# Fitting a helical minibinder to a DoxX family protein

A lone tryptophan is the only aromatic residue in this binding site on a DoxX family protein from Acetobacteraceae. The rest is largely a helical surface of leucines, valines and small residues, with a few charged side chains. The binder is an 81-residue minibinder with three helices.

Target sequence: MSKYRPSIWHSIIGLGFAAAGISKLLAVAPQRELFESWGWSKRDMQTIGASELLGAALVVTRSTQRVGAVLLSASSLCVLTTELRHGNDALVTPRTGMLLAALSGLLKIG

Starting binder sequence: DEAYEEIAREFFDRAIRTIREIKAETGSPRQKRLAEKVELTLEFAKAAFEAMVEEGAEGPGSEARVPEVFFHLFFFLFFLD

A model of the two together, with the target as the first chain:
């Protein structure tokens, strides 16, 4: 029971990244169009989505939260830098928030 | 555990370096300002991370403080945008 009670914060992180990862794995039109505008393949988009989903699963599990946080931070940085380079200005602010949330999970809690 | 601290430091250093490169590469003043905000955010996050690692070995309330600190950093930078 206690090992299934992550903090509310880690659950919020996991939910947000899981939704983002699933949308990329399913190649939902807004995500597909965005990655296509960057010149990225469907495989590249799905790689990011898989890392986001895997990281979400790891970050909500207490024993692997820091590993998940590393993976989510790396994937978020990759997307953020691409958004900055392509001038997707409206996407930068929320992605920065996602990156900060993932980075907060790098700290050992316990 | 100390390996994760080293991984985190390397991540912060590499991330800040990457953002600085993007800031130098872009010609748009708008993109430069956004990249600068992201760079500043990462620099503060690194400093906060290092402070909390040191304090976390001593302080009992660290797990509640972490989201509060990072949320204040995001809000401050987001509100200024």
């Amino acid at each position: 029971m206690s090992k299934y009670r992550p903090s509310i914060w880690h659950s919020i992180i996991g939910l947000g990244f899981a939704a983002a990862g699933i949308s990329k794995l399913l190649a939902v039109a807004p995500q597909r169009e965005l990655f296509e505008s960057w010149g990225w393949s469907k495989r590249d988009m799905q790689t990011i989505g898989a890392s986001e989903l895997l990281g979400a699963a790891l970050v909500v599990t207490r024993s692997t939260q820091r590993v998940g946080a590393v993976l989510l931070s790396a994937s978020s940085l990759c997307v953020l830098t691409t958004e900055l380079r392509h001038g997707n200005d409206a996407l930068v602010t929320p992605r920065t928030g996602m990156l900060l949330a993932a980075l907060s999970g790098l700290l050992k809690i316990g | 555990d100390e390996a994760y601290e080293e991984i985190a430091r390397e991540f912060f250093d590499r991330a800040i370096r990457t953002i600085r490169e993007i800031k130098a590469e872009t010609g748009s003043p708008r993109q430069k300002r956004l990249a600068e905000k992201v760079e500043l955010t990462l620099e503060f996050a690194k400093a906060a991370f290092e402070a909390m690692v040191e304090e976390g070995a001593e302080g009992p309330g660290s797990e509640a403080r972490v989201p509060e600190v990072f949320f204040h950093l995001f809000f401050f930078l987001f509100f200024l945008d």

Every structure and every shift in binding described here comes from computation, not measurement.

At the start, binder helix 1 runs from target Arg66 to Arg85, helix 2 from target Asp89 to Leu107, and helix 3 from target Trp9 to Thr93. A script chooses the changes, and each variant is built from, and compared with, the best design so far.

## Aromatic side chains on helices 1 and 3

After Y4W/Q31T, the predicted affinity for the target is higher. Binder Trp4 keeps the tyrosine's contacts with target Arg66 and Val67, and its larger ring also reaches Val70. Thr31 rests against target Leu84, which the glutamine only grazed. Either gain in nonpolar packing could be responsible, and both changes are carried forward.

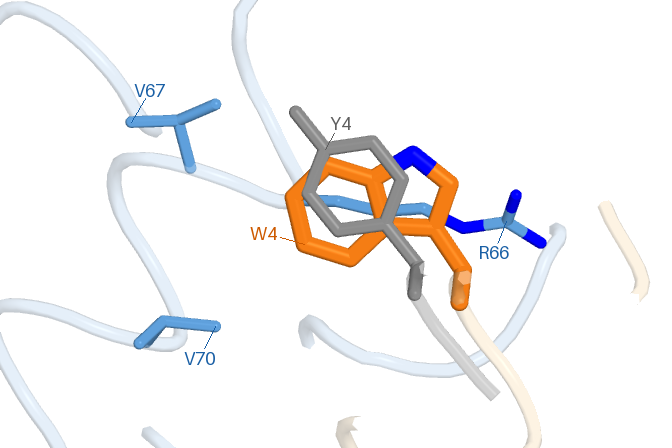
Y4W beside target Arg66, Val67 and Val70, with the old side chain gray, the new one orange and target residues blue. In every panel, a dashed line is a polar contact in that particular model; some don't hold up in repeat predictions, and the text doesn't count them.

Should the binder carry F11L/F70N, its affinity is expected to fall sharply. Binder Phe11 touches target Ser73, Ala74, Leu77 and Leu103, whereas leucine keeps only Leu103. Asn70 gives up the phenylalanine's hold on target Leu100 and Ser104, and the binder shifts. With two rings removed together, their costs cannot be separated here.

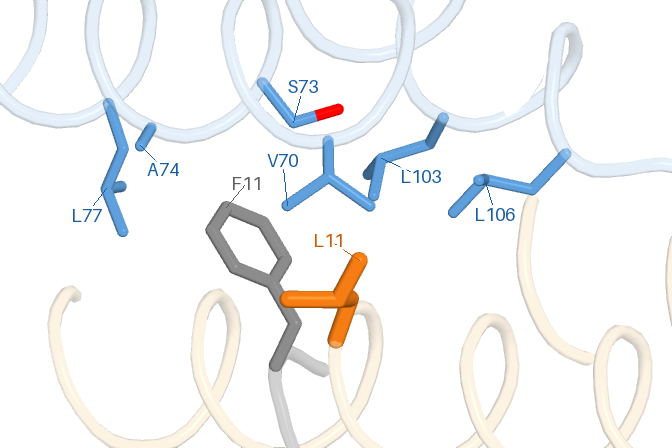
F11L among target Ser73, Ala74, Leu77 and Leu103.

The modelled interaction between the target and the F11L/E58D variant is essentially unaffected, and neither change is kept. Binder Leu11 trades the ring's contacts for target Val70, while loop position 58 has no stable contact either way. Since leucine is tolerated here, F70N probably explains much of the previous loss.

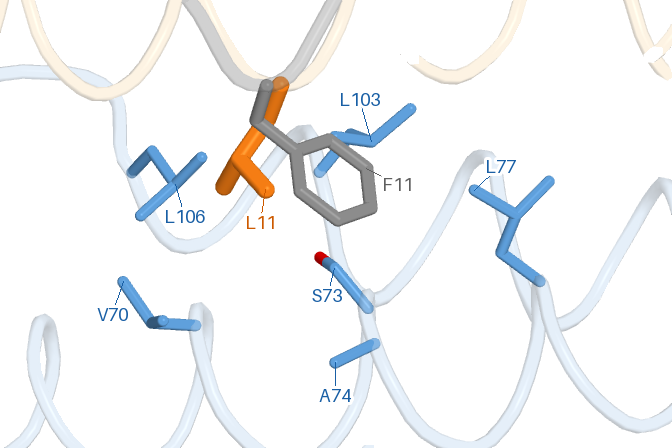
F11L with target Val70, Ser73, Leu77 and Leu103.

After F11V/E63R, the computed affinity is about the same, so the pair is left behind. Binder Val11 meets only target Leu106. Arg63 exchanges the glutamate's contacts with target Ser7 and Ile109 for a hydrogen bond to the Lys108 backbone. Position 11 seems to accept nonpolar side chains of several sizes.

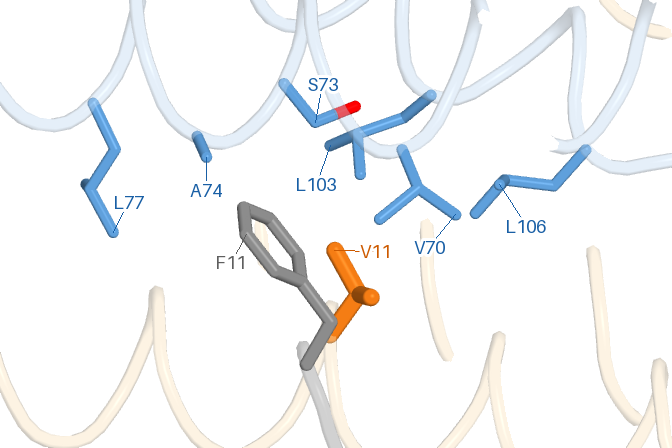
F11V with target Ser73, Leu77, Leu103 and Leu106.

## Around target Leu84 and Thr93

With E58I/F74R, predicted affinity drops steeply, and no reliable bound arrangement emerges. Binder Glu58 had no lasting target contact, but Phe74 lay across target Thr93, Gly97 and Leu100. Glycine leaves room for a flat ring, and burying a charged arginine there is plausibly costly, although the two changes are not isolated.

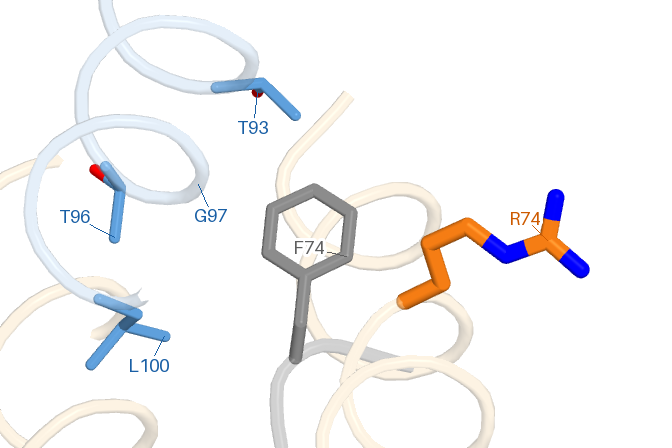
F74R facing target Thr93, Thr96, Gly97 and Leu100.

The interaction between the target and the I22Y/A35I variant is predicted to suffer badly. Binder Ile22 previously fitted against target Thr81, Leu84 and Arg85, with Ala35 just brushing Leu84. Enlarging both may crowd that leucine, but the new complex is too uncertain to show it.

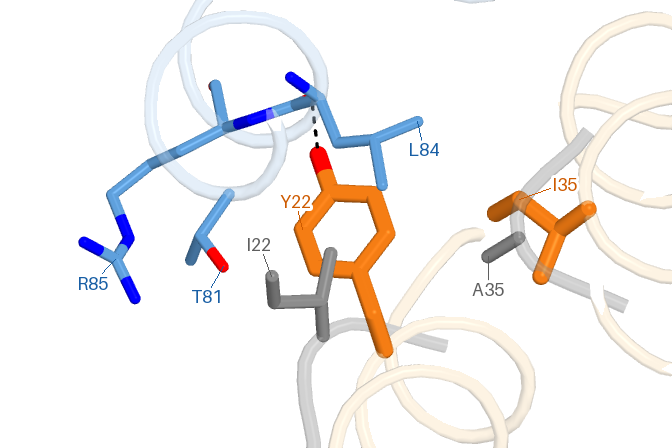
I22Y/A35I around target Thr81, Leu84 and Arg85.

After A35I/V38D/A57G, the expected affinity is far lower, again without a trustworthy placement. The original residues made only glancing contacts: Ala35 with target Leu84, Val38 with target Leu80, Val92 and Thr96, and Ala57 with target Lys108 and Ile109. A carboxylate in largely nonpolar surroundings is one suspect, and the recurring A35I is another.

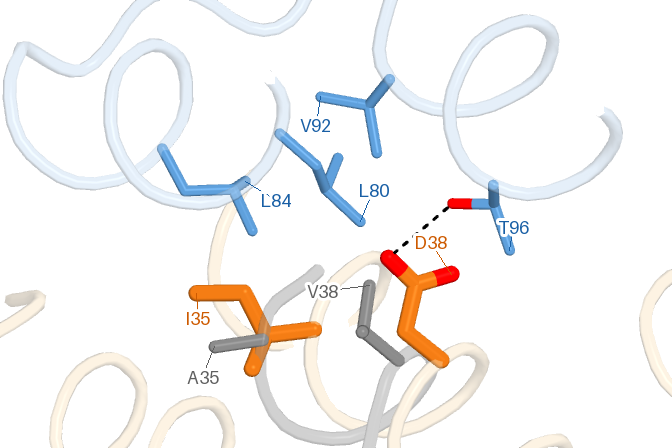
A35I/V38D near target Leu80, Leu84, Val92 and Thr96.

Should the binder carry L34I/V38A/F74P, its affinity is predicted to plunge, leaving its position on the target unresolved. Proline removes the ring that covered target Gly97 and may distort helix 3, since it cannot donate a backbone hydrogen bond. Replacing binder Leu34, which touched target Asp89, and shortening Val38 could add to the damage.

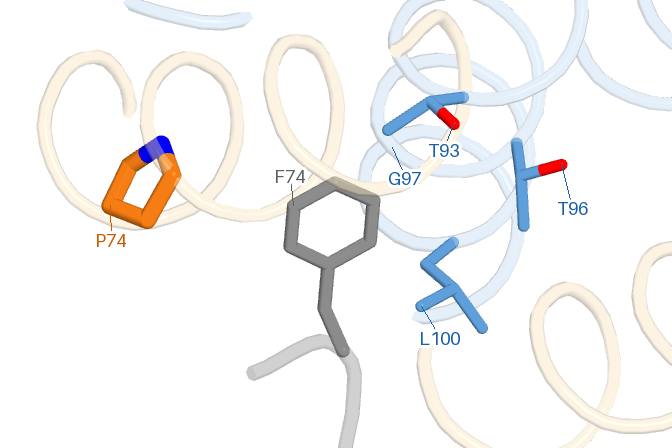
F74P, laid onto the earlier design's pose, with target Thr93, Gly97 and Leu100.

The computed interaction between the target and the I22V/P67M variant benefits, making this the best design so far. Binder Val22 retains target Thr81, Leu84 and Arg85, and Met67 touches target Trp9 as proline did. Binder Ile19 and Ala35 now settle against target Leu80 and Leu84, respectively. The smaller valine may allow a closer approach, or methionine may suit helix 3 better.

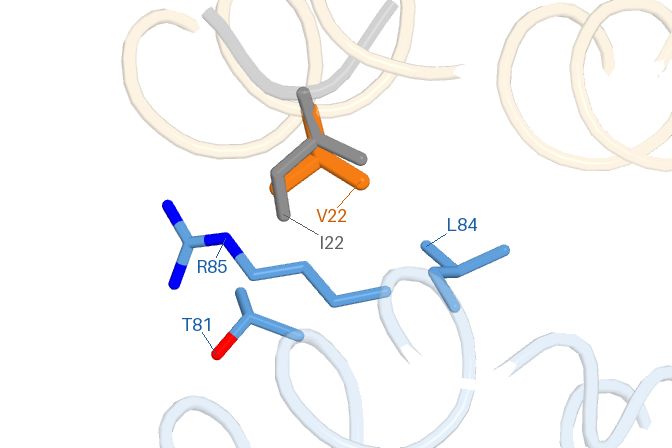
I22V against target Thr81, Leu84 and Arg85.

## Target Leu100 and the length of helix 1

After A45G/L77V, the modelled affinity is lower. Binder position 45 skims target Leu100 both before and after, and binder Val77 gains only a faint touch on target Thr93. Elsewhere, Trp4 loses target Val70 and Thr31 loses a hydrogen bond to target Asp89. Flexible glycine may loosen helix 2, but the local contacts explain little.

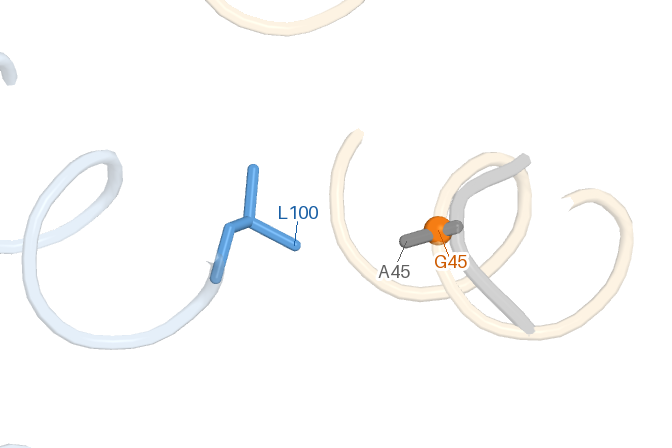
A45G next to target Leu100.

Given F11L/F44L/F70N, the binder's affinity is expected to fall. Leu11 moves to target Val70 and Leu106, and binder position 44 stays off the interface. Asn70 reaches target Leu100 but loses Ser104. Because F11L was tolerated before, the small polar amide at 70 is again a likely cause, though F44L may contribute.

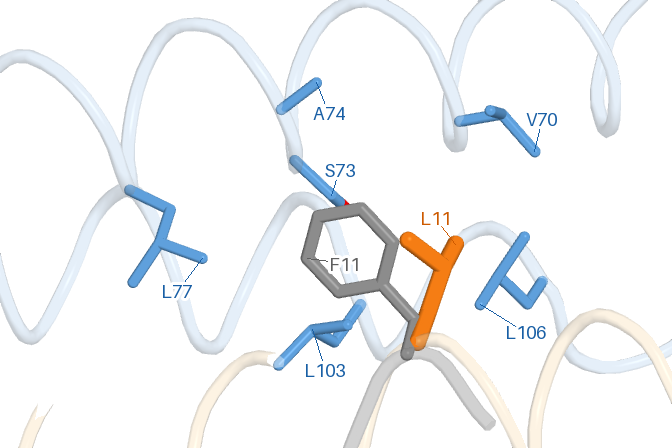
F11L with target Val70, Leu77, Leu103 and Leu106.

The predicted interaction between the target and the V22T/P60T variant suffers. Binder Thr22 keeps target Leu84 but lets go of Thr81 and Arg85, while position 60 has no regular partner in either form. Threonine resembles valine in shape, so its hydroxyl may be the drawback. Removing a loop proline could also matter.

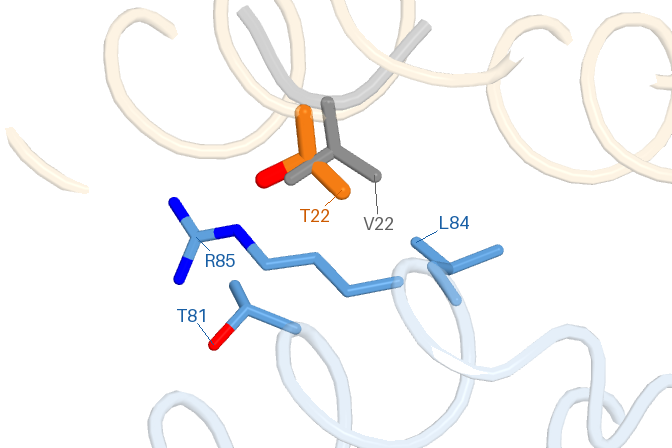
V22T beside target Thr81, Leu84 and Arg85.

After W4Y/T31Q/F70T, the computed affinity is lower. Binder Tyr4 holds only target Arg66, Gln31 leaves target Leu84 and Asp89 for Gly87, and Thr70 touches target Trp9 instead of Leu100 and Ser104. This undoes a favorable pair and puts another polar residue at 70, so the blame may be shared.

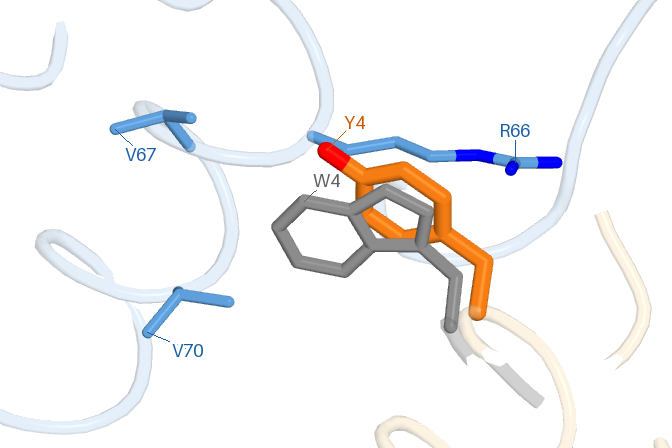
W4Y with target Arg66, Val67 and Val70.

Should the binder carry F11L/L80H, its affinity is predicted to rise, and both changes are kept. Leu11 retains target Ser73 and Leu103 and swaps Ala74 and Leu77 for Val70. Binder His80, like the leucine it replaces, has no stable target contact. Binder Leu42 gains target Leu99, and Phe71 gains target Leu100 and Ala101. Since F11L brought no gain earlier, the benefit may depend on His80 or on the changes inherited since.

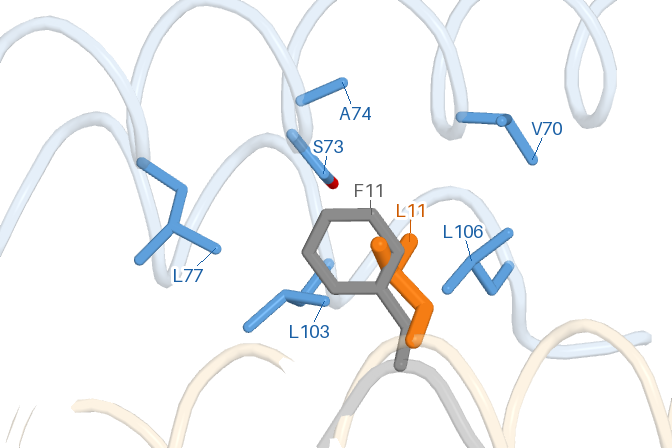
F11L amid target Val70, Ser73 and Leu103.

## The target's terminal loop and the Leu80 patch

The modelled interaction between the target and the E21K/E63R variant suffers greatly. Binder position 21 stays clear of the target, and Arg63 moves from target Ile109 to Lys108, bonding to its backbone. E63R was tolerated alongside F11V, so E21K or the double charge reversal is suspect, perhaps through repulsion from the target's basic residues. The local contacts alone do not explain so large a loss.

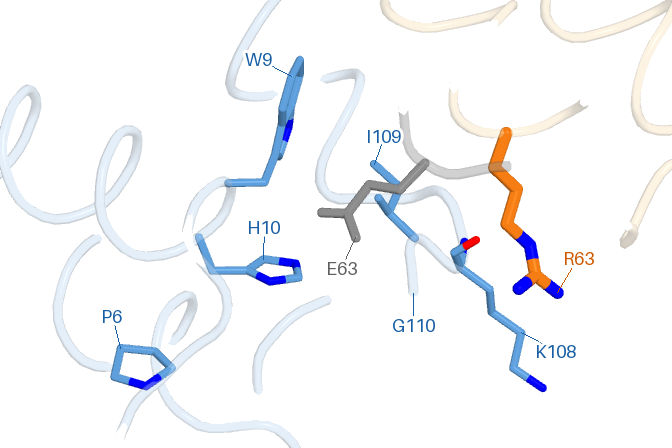
E63R near target Trp9, Lys108 and Ile109.

After I19M/M52I/F78A, the expected affinity is higher, and all three changes are carried forward. Binder Ile19 touched only target Leu80, while the longer methionine spans Leu80 and Leu84. Position 52 has no consistent contact either way, and Ala78 largely surrenders the ring's contacts with target Thr93 and Thr96. Methionine's reach is an appealing explanation, but is not tested alone.

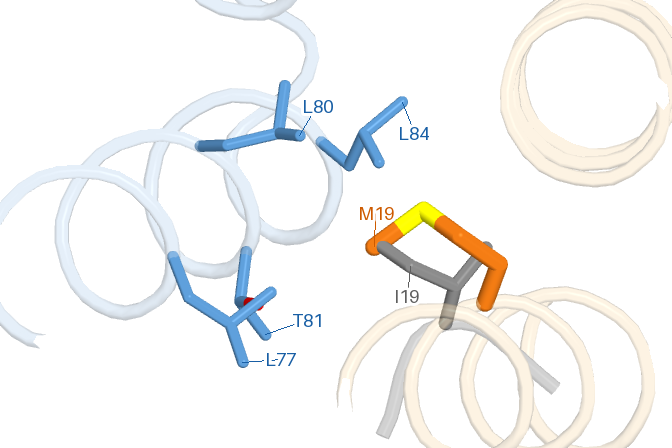
I19M with target Leu77, Leu80, Thr81 and Leu84.

With F49H/E58D/L77V, predicted affinity rises, giving a new best design so far. Binder His49 keeps target Leu107 and exchanges Ser104 for Leu106. Asp58 now grazes target Lys108 and Gly110, and binder Val77 preserves the leucine's contacts with target Thr93 and Thr96. A smaller, more polar ring may suit the end of this target helix, though the credit cannot be divided.

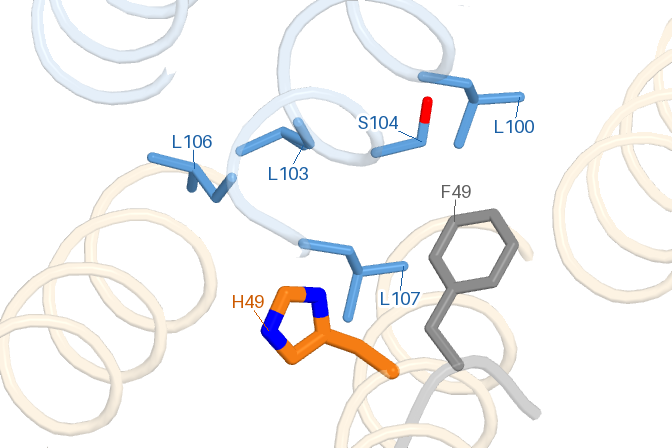
F49H beside target Ser104, Leu106 and Leu107.

The computed interaction between the target and the F12Y/M19I variant is about unchanged, and the pair is not adopted. Binder Tyr12 lies on target Leu103 as phenylalanine did, while Ile19 keeps target Leu80 and trades Leu84 for Leu77. Unless the changes offset each other, methionine is not essential at 19.

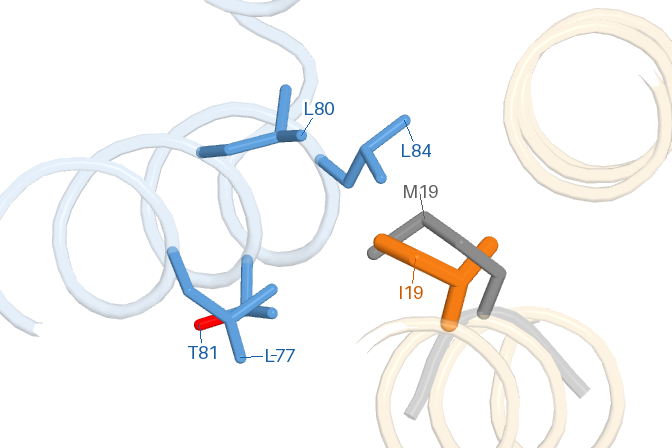
M19I with target Leu77, Leu80 and Leu84.

After A35R/D58G, the predicted affinity is much lower, and no dependable complex is found. Binder Ala35 had lightly touched target Leu84, and Asp58 the target's terminal loop. Every variant that enlarges position 35 fares this way, suggesting a lack of room, although each carries other changes.

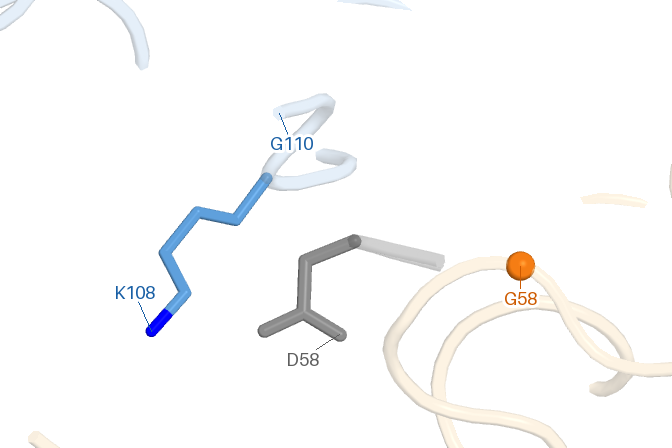
D58G, laid onto the earlier design's pose, with target Lys108 and Gly110.

## The whole interface

The best design overall carries Y4W/F11L/I19M/I22V/Q31T/F49H/M52I/E58D/P67M/L77V/F78A/L80H. It is predicted to bind far better than the start, and its interface is modelled with confidence.

Final binder sequence: DEAWEEIARELFDRAIRTMREVKAETGSPRTKRLAEKVELTLEFAKAAHEAIVEEGADGPGSEARVMEVFFHLFFFVAFHD

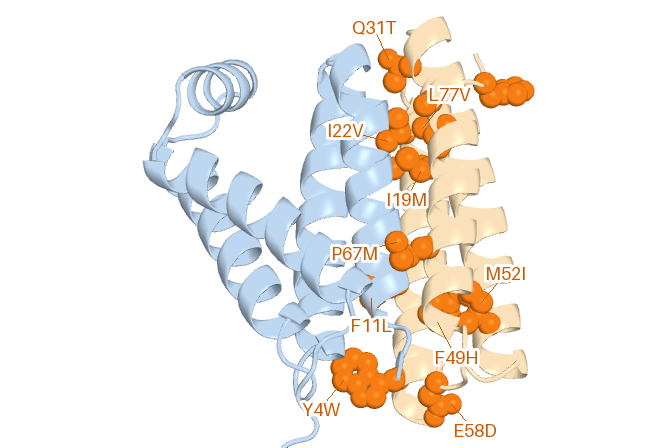
The final complex, with the target pale blue, the binder pale orange and side chains that differ from the start as orange spheres.

The predictions favor a broad nonpolar face with charges at its ends, where binder Asp1, Glu25 and Arg30 form salt bridges with target Arg66, Arg85 and Asp89, respectively. On helix 1, they favor Trp4 over the target's Val67 and Val70, and aliphatic residues at 19 and 22 near target Leu80 and Leu84. Position 11 accepts several nonpolar sizes. On helix 2, the favored combinations put Thr31 against target Leu84 and His49 against target Leu106 and Leu107. On helix 3, they place Met67 on target Trp9 and keep Phe70 and Phe74 around target Gly97, while the ring at 78 appears dispensable.

The cautions are inferred from combined changes. The predictions argue against small polar residues at binder position 70, charge at 38 or 74, bulk at 22 or 35, and making both 21 and 63 positive. They also favor keeping the helices firm, without glycine at 45 or proline at 74.